# Fitting a nanobody to a cupin barrel

The surface covered by this nanobody is a patch of strands and adjoining loops, where exposed valines lie beside acidic glutamates. It belongs to a Cupin 2 conserved barrel domain protein from the Terrabacteria group.

Target sequence: MDASIDWSDLPVHAPITGITGQVRLGAELSAALFRLSPGAVVPRHHHVNEEFGQVLEGSLELEVDAEVSRLAVGDSFLIPGNVPHAAVAGADGCLLLECYAPPRNPFLPAEPGASS

Starting nanobody: DVQLVESGGGLVNPGGSLRLSCAASGRTFSKYAFGWFRQAPGKEREFVVAITLFGTTVDAVSLEGRFTISRDNAKNTVYLQINSLRPEDTAVYYCASISGRRLGAILEEEGYDYWGQGTLVTVSS

All structures and binding outcomes here are computational estimates, and none has been measured. Numbering runs sequentially along each chain rather than following an antibody scheme. Each candidate makes two swaps in the working design, the best nanobody so far. The nanobody approaches mainly through its CDR2 and CDR3 loops, and residues belong to it unless marked as the target's.

## Candidate 1

Problem. Thr56 to Leu replaces a CDR2 residue that hydrogen-bonds to target Glu61 and rests against target Gly90. Leu107 to Ile alters a CDR3 contact with target Val41. Is predicted binding better or worse?

Solution. Far worse, with no reliable placement on the target. Leucine has no hydroxyl to offer the glutamate, a likely cost, though either swap could contribute.

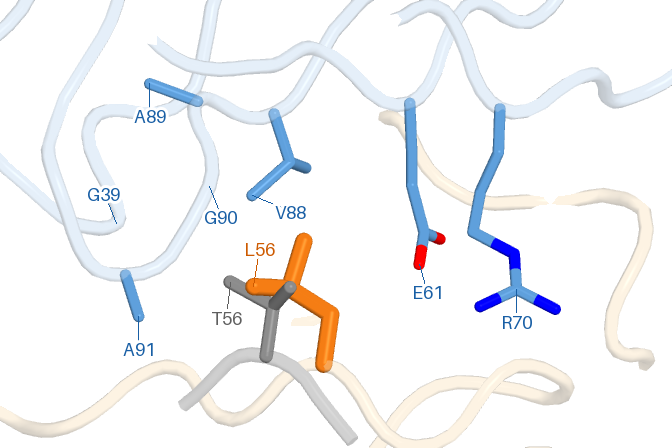
Thr56 to Leu near target Glu61 and Gly90, with the old side chain gray, the new one orange and target residues blue. Here and below, any dashes link polar atoms that lie close in one sampled model; the description keeps to bonds found in a majority of the models.

## Candidate 2

Problem. In CDR2, Thr52 hydrogen-bonds to and packs against target Glu61, while Leu53 grazes target Val68. Is Thr52 to Asp with Leu53 to Tyr a predicted upgrade or downgrade?

Solution. A steep downgrade, and the modelled complex is uncertain. Aspartate probably puts a repelling negative charge where the glutamate had a hydrogen-bond donor.

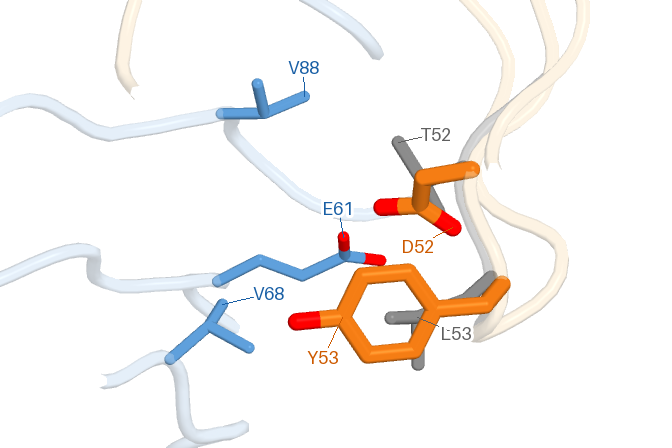
Thr52 to Asp and Leu53 to Tyr, overlaid on the earlier pose near target Glu61 and Val68.

## Candidate 3

Problem. Leu53 to Arg changes the light contact with target Val68, and Thr56 to Ala changes a partner of target Glu61. Is the expected effect on binding a gain, a loss or neutral?

Solution. A large loss, without a dependable pose. Alanine cannot keep the side-chain hydrogen bond, and arginine may be hard to accommodate.

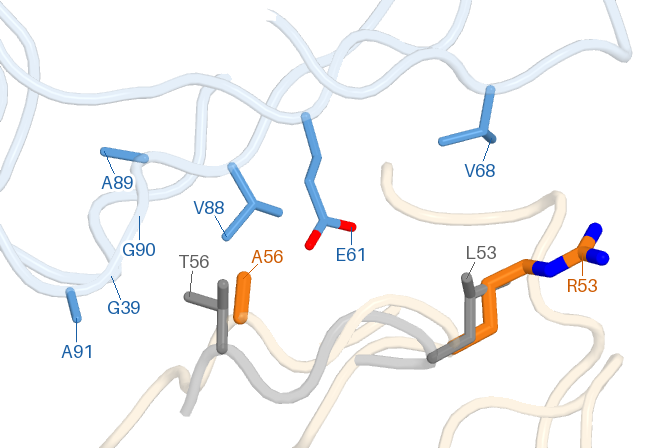
Thr56 to Ala and Leu53 to Arg near target Glu61, Val68 and Gly90.

## Candidate 4

Problem. Thr52 to Gly acts beside target Glu61, and Arg102 to Leu replaces a CDR3 residue that just reaches target Glu63. Does predicted affinity rise?

Solution. No, it falls sharply, and no clear binding arrangement emerges. Since Arg102 makes so little contact, losing the threonine's hydrogen bond and packing is the likelier cause.

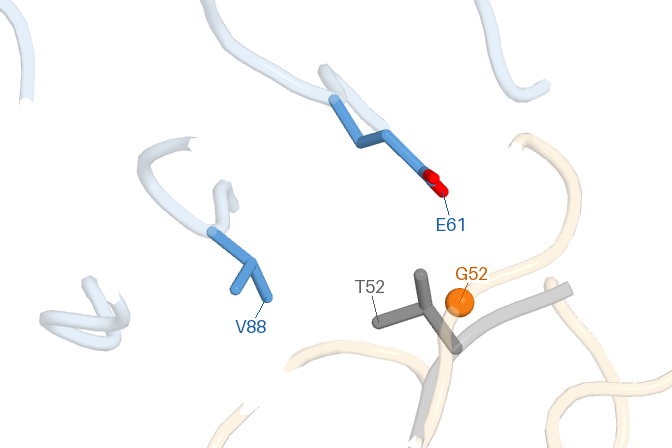
Thr52 to Gly near target Glu61 and Val88.

## Candidate 5

Problem. Thr56 to Ile changes the contact with target Glu61 and Gly90, while Ile106 to Val changes a CDR3 residue brushing target Val41. Should the model show better or worse binding?

Solution. Much worse, with the placement unresolved. Isoleucine keeps threonine's branching but is larger and lacks the hydroxyl, suggesting that branching alone is insufficient.

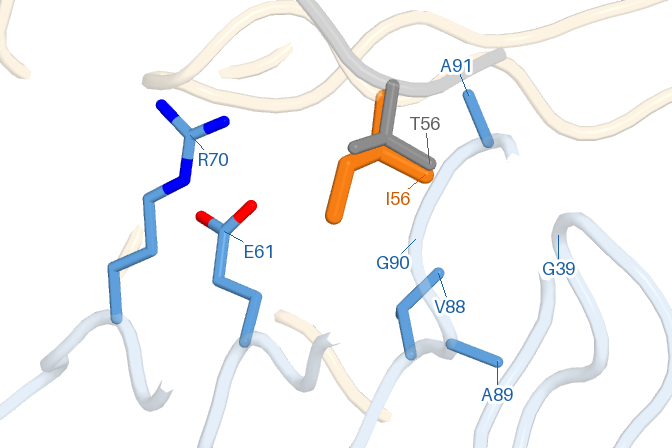
Thr56 to Ile near target Glu61 and Gly90.

## Candidate 6

Problem. Thr52 to Arg and Thr56 to Gln replace both hydrogen-bond partners of target Glu61. Is this an upgrade or a downgrade in computed binding?

Solution. A major downgrade, yielding no trustworthy complex. Both newcomers can donate hydrogen bonds, and arginine complements the charge, but they are probably too long for this space.

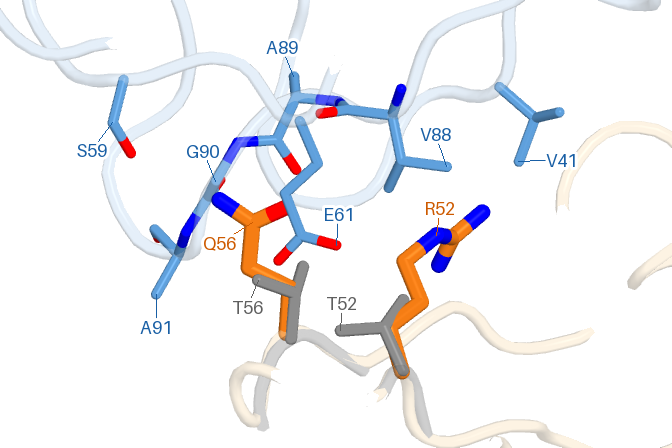
Thr52 to Arg and Thr56 to Gln, overlaid on the earlier pose near target Glu61 and Val88.

## Candidate 7

Problem. Leu53 to Ile sits at the fringe of target Val68, and Leu107 to Met sits against target Val41. Label the predicted change in binding as gain, loss or neutral.

Solution. Gain, and both swaps enter the working design. Ile53 still grazes target Val68, and Met107 still lies on target Val41. Flexible methionine may fit more comfortably, but the unchanged contacts do not explain the improvement.

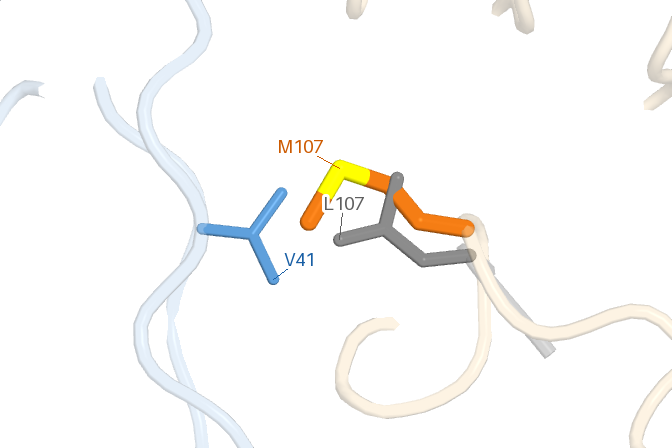
Leu107 to Met beside target Val41.

## Candidate 8

Problem. Phe54 in CDR2 spreads across target Glu61, Val68, Ser69 and Arg70, and Thr56 bonds to that same glutamate. Does Phe54 to Val with Thr56 to Val increase modelled affinity?

Solution. No, it drops greatly, and the pose becomes uncertain. Valine is probably too short to replace the ring. At position 56 it mimics threonine's shape without its hydrogen bond.

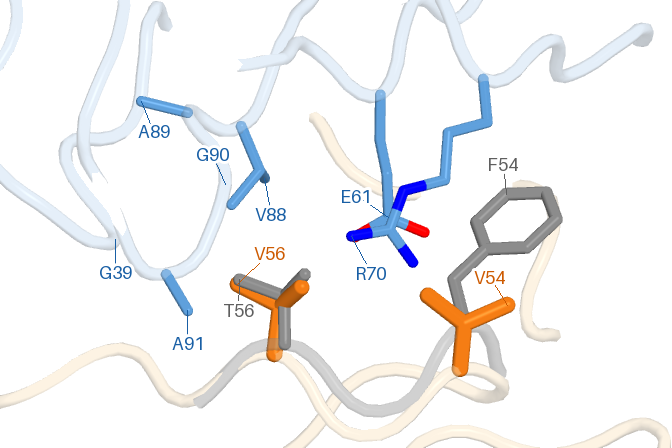
Phe54 to Val and Thr56 to Val near target Glu61, Arg70 and Gly90.

## Candidate 9

Problem. In CDR3, Ser99 has no stable target contact, while Arg101 hydrogen-bonds to the backbone of target Ala66 and leans on target Val68. Is Ser99 to Asp with Arg101 to Phe expected to bind better or worse?

Solution. Better, and both swaps are carried forward. Phe101 gives up the hydrogen bond but packs against target Ala66 and Val68. Asp99 finds no steady partner, and Val58 loses contact with target Gly39. An aromatic face plausibly suits this small nonpolar patch, although Asp99 could help indirectly.

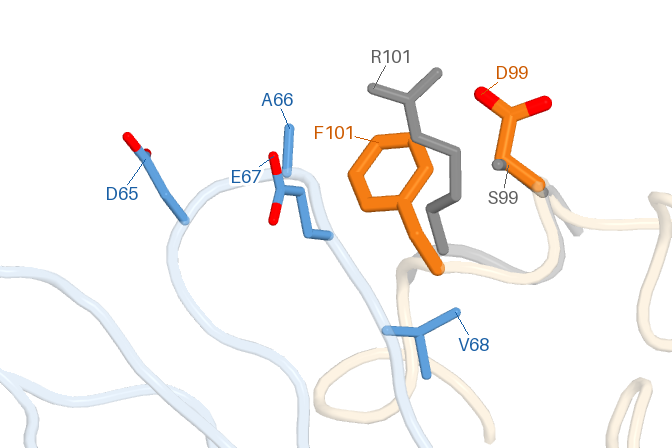
Arg101 to Phe and Ser99 to Asp, with target Ala66, Glu67 and Val68.

## Candidate 10

Problem. Val58 to Ala changes a CDR2 contact with target Val41, and Phe101 to Leu replaces the ring on target Ala66 and Val68. Is the prediction an upgrade or a downgrade?

Solution. A large downgrade. Ala58 touches target Gly39 instead of Val41, and Leu101 keeps only target Val68. Phe54 also loses target Ser69. Framework Val61 and Ile106 gain contacts with target Thr17 and Val41 respectively, apparently too little to compensate for the smaller side chains.

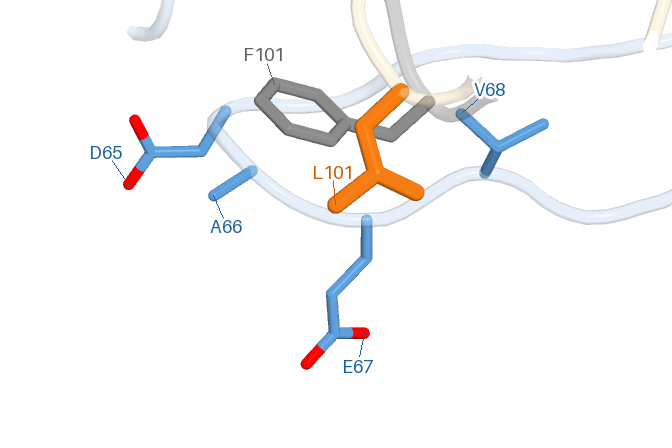
Phe101 to Leu near target Ala66 and Val68.

## Candidate 11

Problem. Phe54 to Met replaces the ring spanning target Glu61 and Val68 through Arg70. Thr57 to Gly alters a CDR2 residue skimming target Gly39. Is computed binding a gain, a loss or neutral?

Solution. A heavy loss. Met54 keeps the other contacts but misses target Val68. Phe101 loses that valine too, and Leu103 loses target Leu62. The ring may help seat both loops, though glycine could also loosen CDR2.

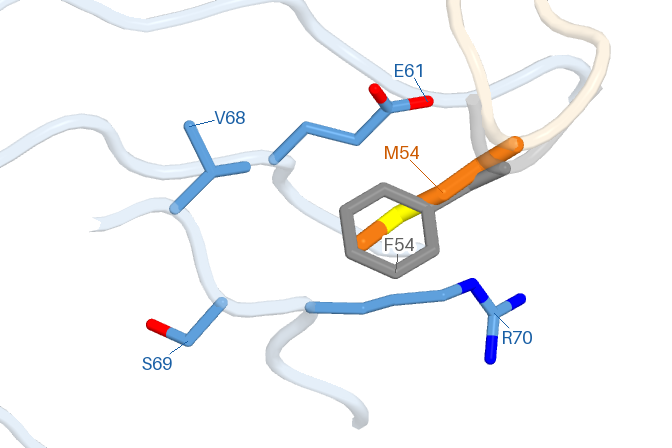
Phe54 to Met near target Glu61, Val68, Ser69 and Arg70.

## Candidate 12

Problem. Thr57 to Gln lies at the edge of target Gly39, and Phe101 to Tyr lies over target Ala66 and Val68. Does the pair raise predicted affinity?

Solution. Yes, and it joins the working design. Tyr101 preserves the ring's contacts, Gln57 remains marginal, and Val61 gains contact with target Thr17. Tyrosine's hydroxyl may suit the acidic surroundings, but no new hydrogen bond appears, so the cause is uncertain.

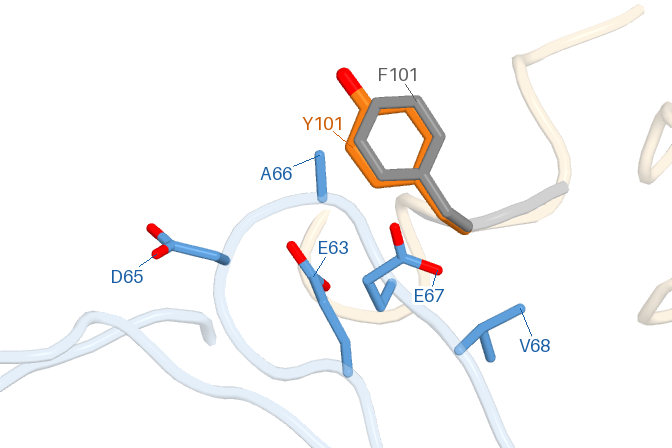
Phe101 to Tyr near target Glu63, Ala66 and Val68.

## Candidate 13

Problem. Thr56 bonds to target Glu61, and the backbone of Gly104 in CDR3 bonds to target Glu63. Does Thr56 to Ala with Gly104 to Asp make modelled binding better or worse?

Solution. Far worse. Ala56 makes only glancing contacts, and Asp104 rests against target Arg44, with both hydrogen bonds gone. Leu103 loses its backbone bond to target Glu63 and its contact with target Leu62, while Tyr101 loses target Val68. Repulsion between Asp104 and target Glu63 may displace CDR3, compounding the missing hydroxyl.

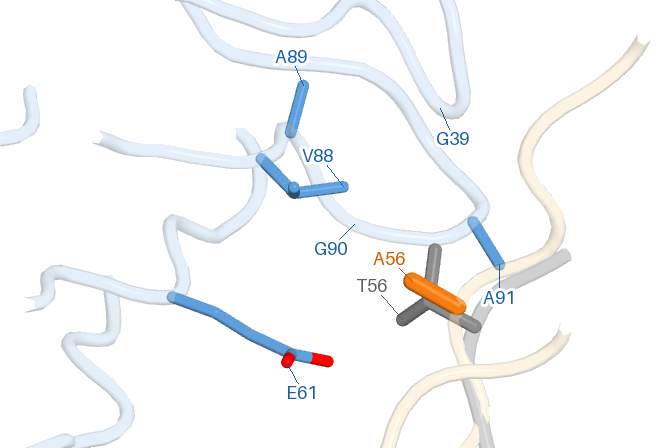
Thr56 to Ala near target Glu61, Val88 and Gly90.

## Candidate 14

Problem. Phe54 to Leu changes the broad contact that includes target Val68 and Arg70. Gly100 to Ala changes a CDR3 residue that scarcely meets that valine. Is expected binding upgraded or downgraded?

Solution. Severely downgraded, with no convincing pose. Leucine is hydrophobic but lacks the flat face this site seems to prefer, and alanine might also restrict CDR3.

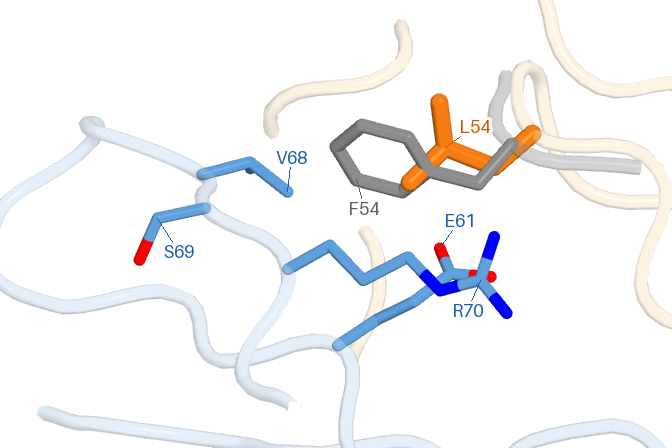
Phe54 to Leu near target Glu61, Val68 and Arg70.

## Candidate 15

Problem. Thr52 to Ile and Phe54 to Leu both replace residues lying against target Glu61. Is the binding prediction gain, loss or neutral?

Solution. A large loss, and the nanobody cannot be placed reliably. Removing a hydrogen-bond donor and the ring probably undermines CDR2, though their shares cannot be separated.

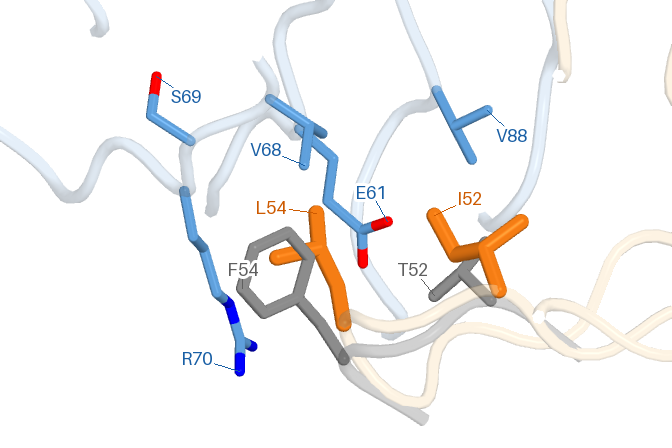
Thr52 to Ile and Phe54 to Leu, overlaid on the earlier pose near target Glu61 and Val68.

## Candidate 16

Problem. Val58 packs against target Val41, which Ile106 only brushes. Does Val58 to Ile with Ile106 to Thr improve computed affinity?

Solution. No, it greatly reduces it. Ile58 keeps target Val41 and adds target Val88, while Thr106 stays peripheral. These contacts do not account for the drop. Crowding at position 58 or weaker internal support for CDR3 are possibilities.

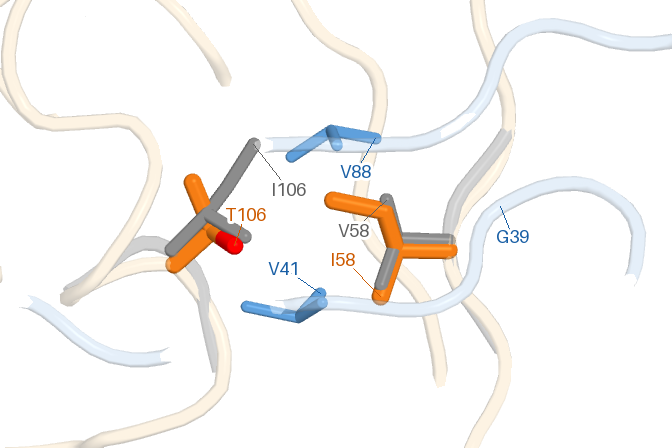
Val58 to Ile and Ile106 to Thr near target Gly39, Val41 and Val88.

## Candidate 17

Problem. Thr56 to Asn acts at target Glu61 and Gly90, and Tyr101 to Ile acts at target Ala66 and Val68. Is binding predicted to be better or worse?

Solution. Much worse, although those contacts survive. Asn56 even adds packing against target Glu61 and a hydrogen bond to the backbone of target Ala91. The contacts offer no clear explanation, but isoleucine may substitute poorly for a flat ring, or asparagine may fit with strain.

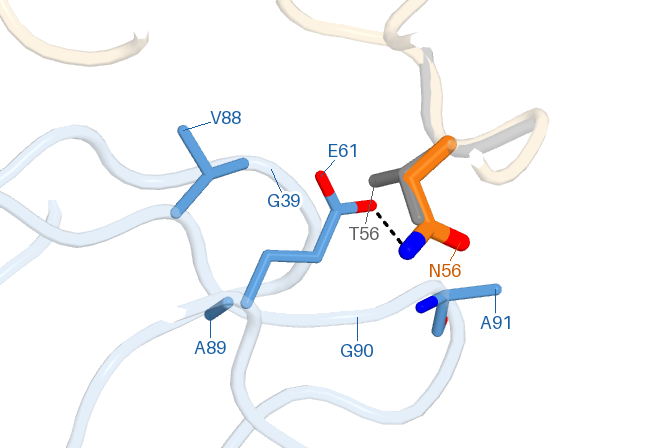
Thr56 to Asn near target Glu61, Gly90 and Ala91.

## Candidate 18

Problem. Leu103 nestles among target Glu61, Leu62, Glu63, Val68 and Val88, and its backbone bonds to target Glu63. Thr56 bonds to target Glu61. Is Thr56 to Ile with Leu103 to Arg a predicted upgrade or downgrade?

Solution. A deep downgrade, with no credible pose. Arginine may fit this partly nonpolar site badly despite the nearby acids. However, Ile56 also appears in unsuccessful candidate 5, so arginine cannot be singled out.

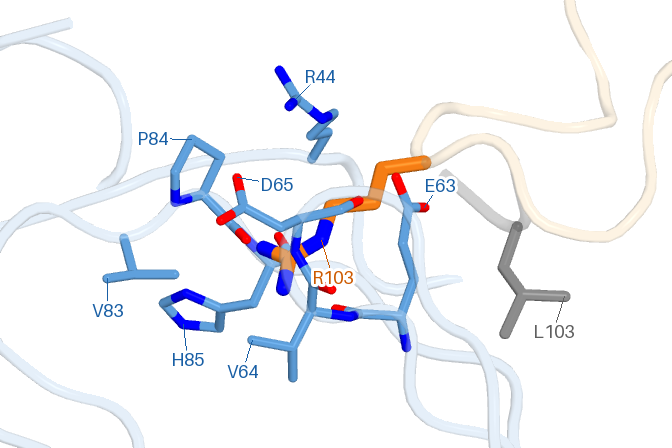
Leu103 to Arg, overlaid on the earlier pose near target Arg44, Glu63 and Asp65.

## What this target wants

The best design is candidate 12, predicted to bind far better than the start and modelled with a confident interface. It carries Leu53 to Ile, Thr57 to Gln, Ser99 to Asp, Arg101 to Tyr and Leu107 to Met.

Final nanobody: DVQLVESGGGLVNPGGSLRLSCAASGRTFSKYAFGWFRQAPGKEREFVVAITIFGTQVDAVSLEGRFTISRDNAKNTVYLQINSLRPEDTAVYYCASIDGYRLGAIMEEEGYDYWGQGTLVTVSS

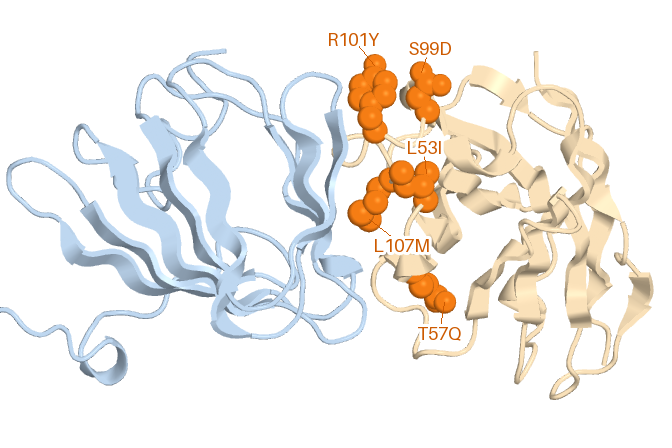
The final complex, with the target pale blue, the nanobody pale orange and side chains that differ from the start as orange spheres.

Because swaps come in pairs, preferences at single positions are inferences. The predictions favor small hydroxyl-bearing side chains, Thr52 and Thr56, bonded to target Glu61, with Phe54 lying across the neighboring strand. In CDR3 they favor keeping Leu103 against target Val68 and Val88, and keeping its backbone and that of Gly104 bonded to target Glu63.

Around this core, the predictions favor an aromatic residue at 101 over target Ala66 and Val68, and nonpolar Val58 and Met107 against target Val41. They disfavor replacing either threonine, even with another hydrogen-bond donor, trading the rings for aliphatic side chains, or introducing charge at 52, 103 or 104.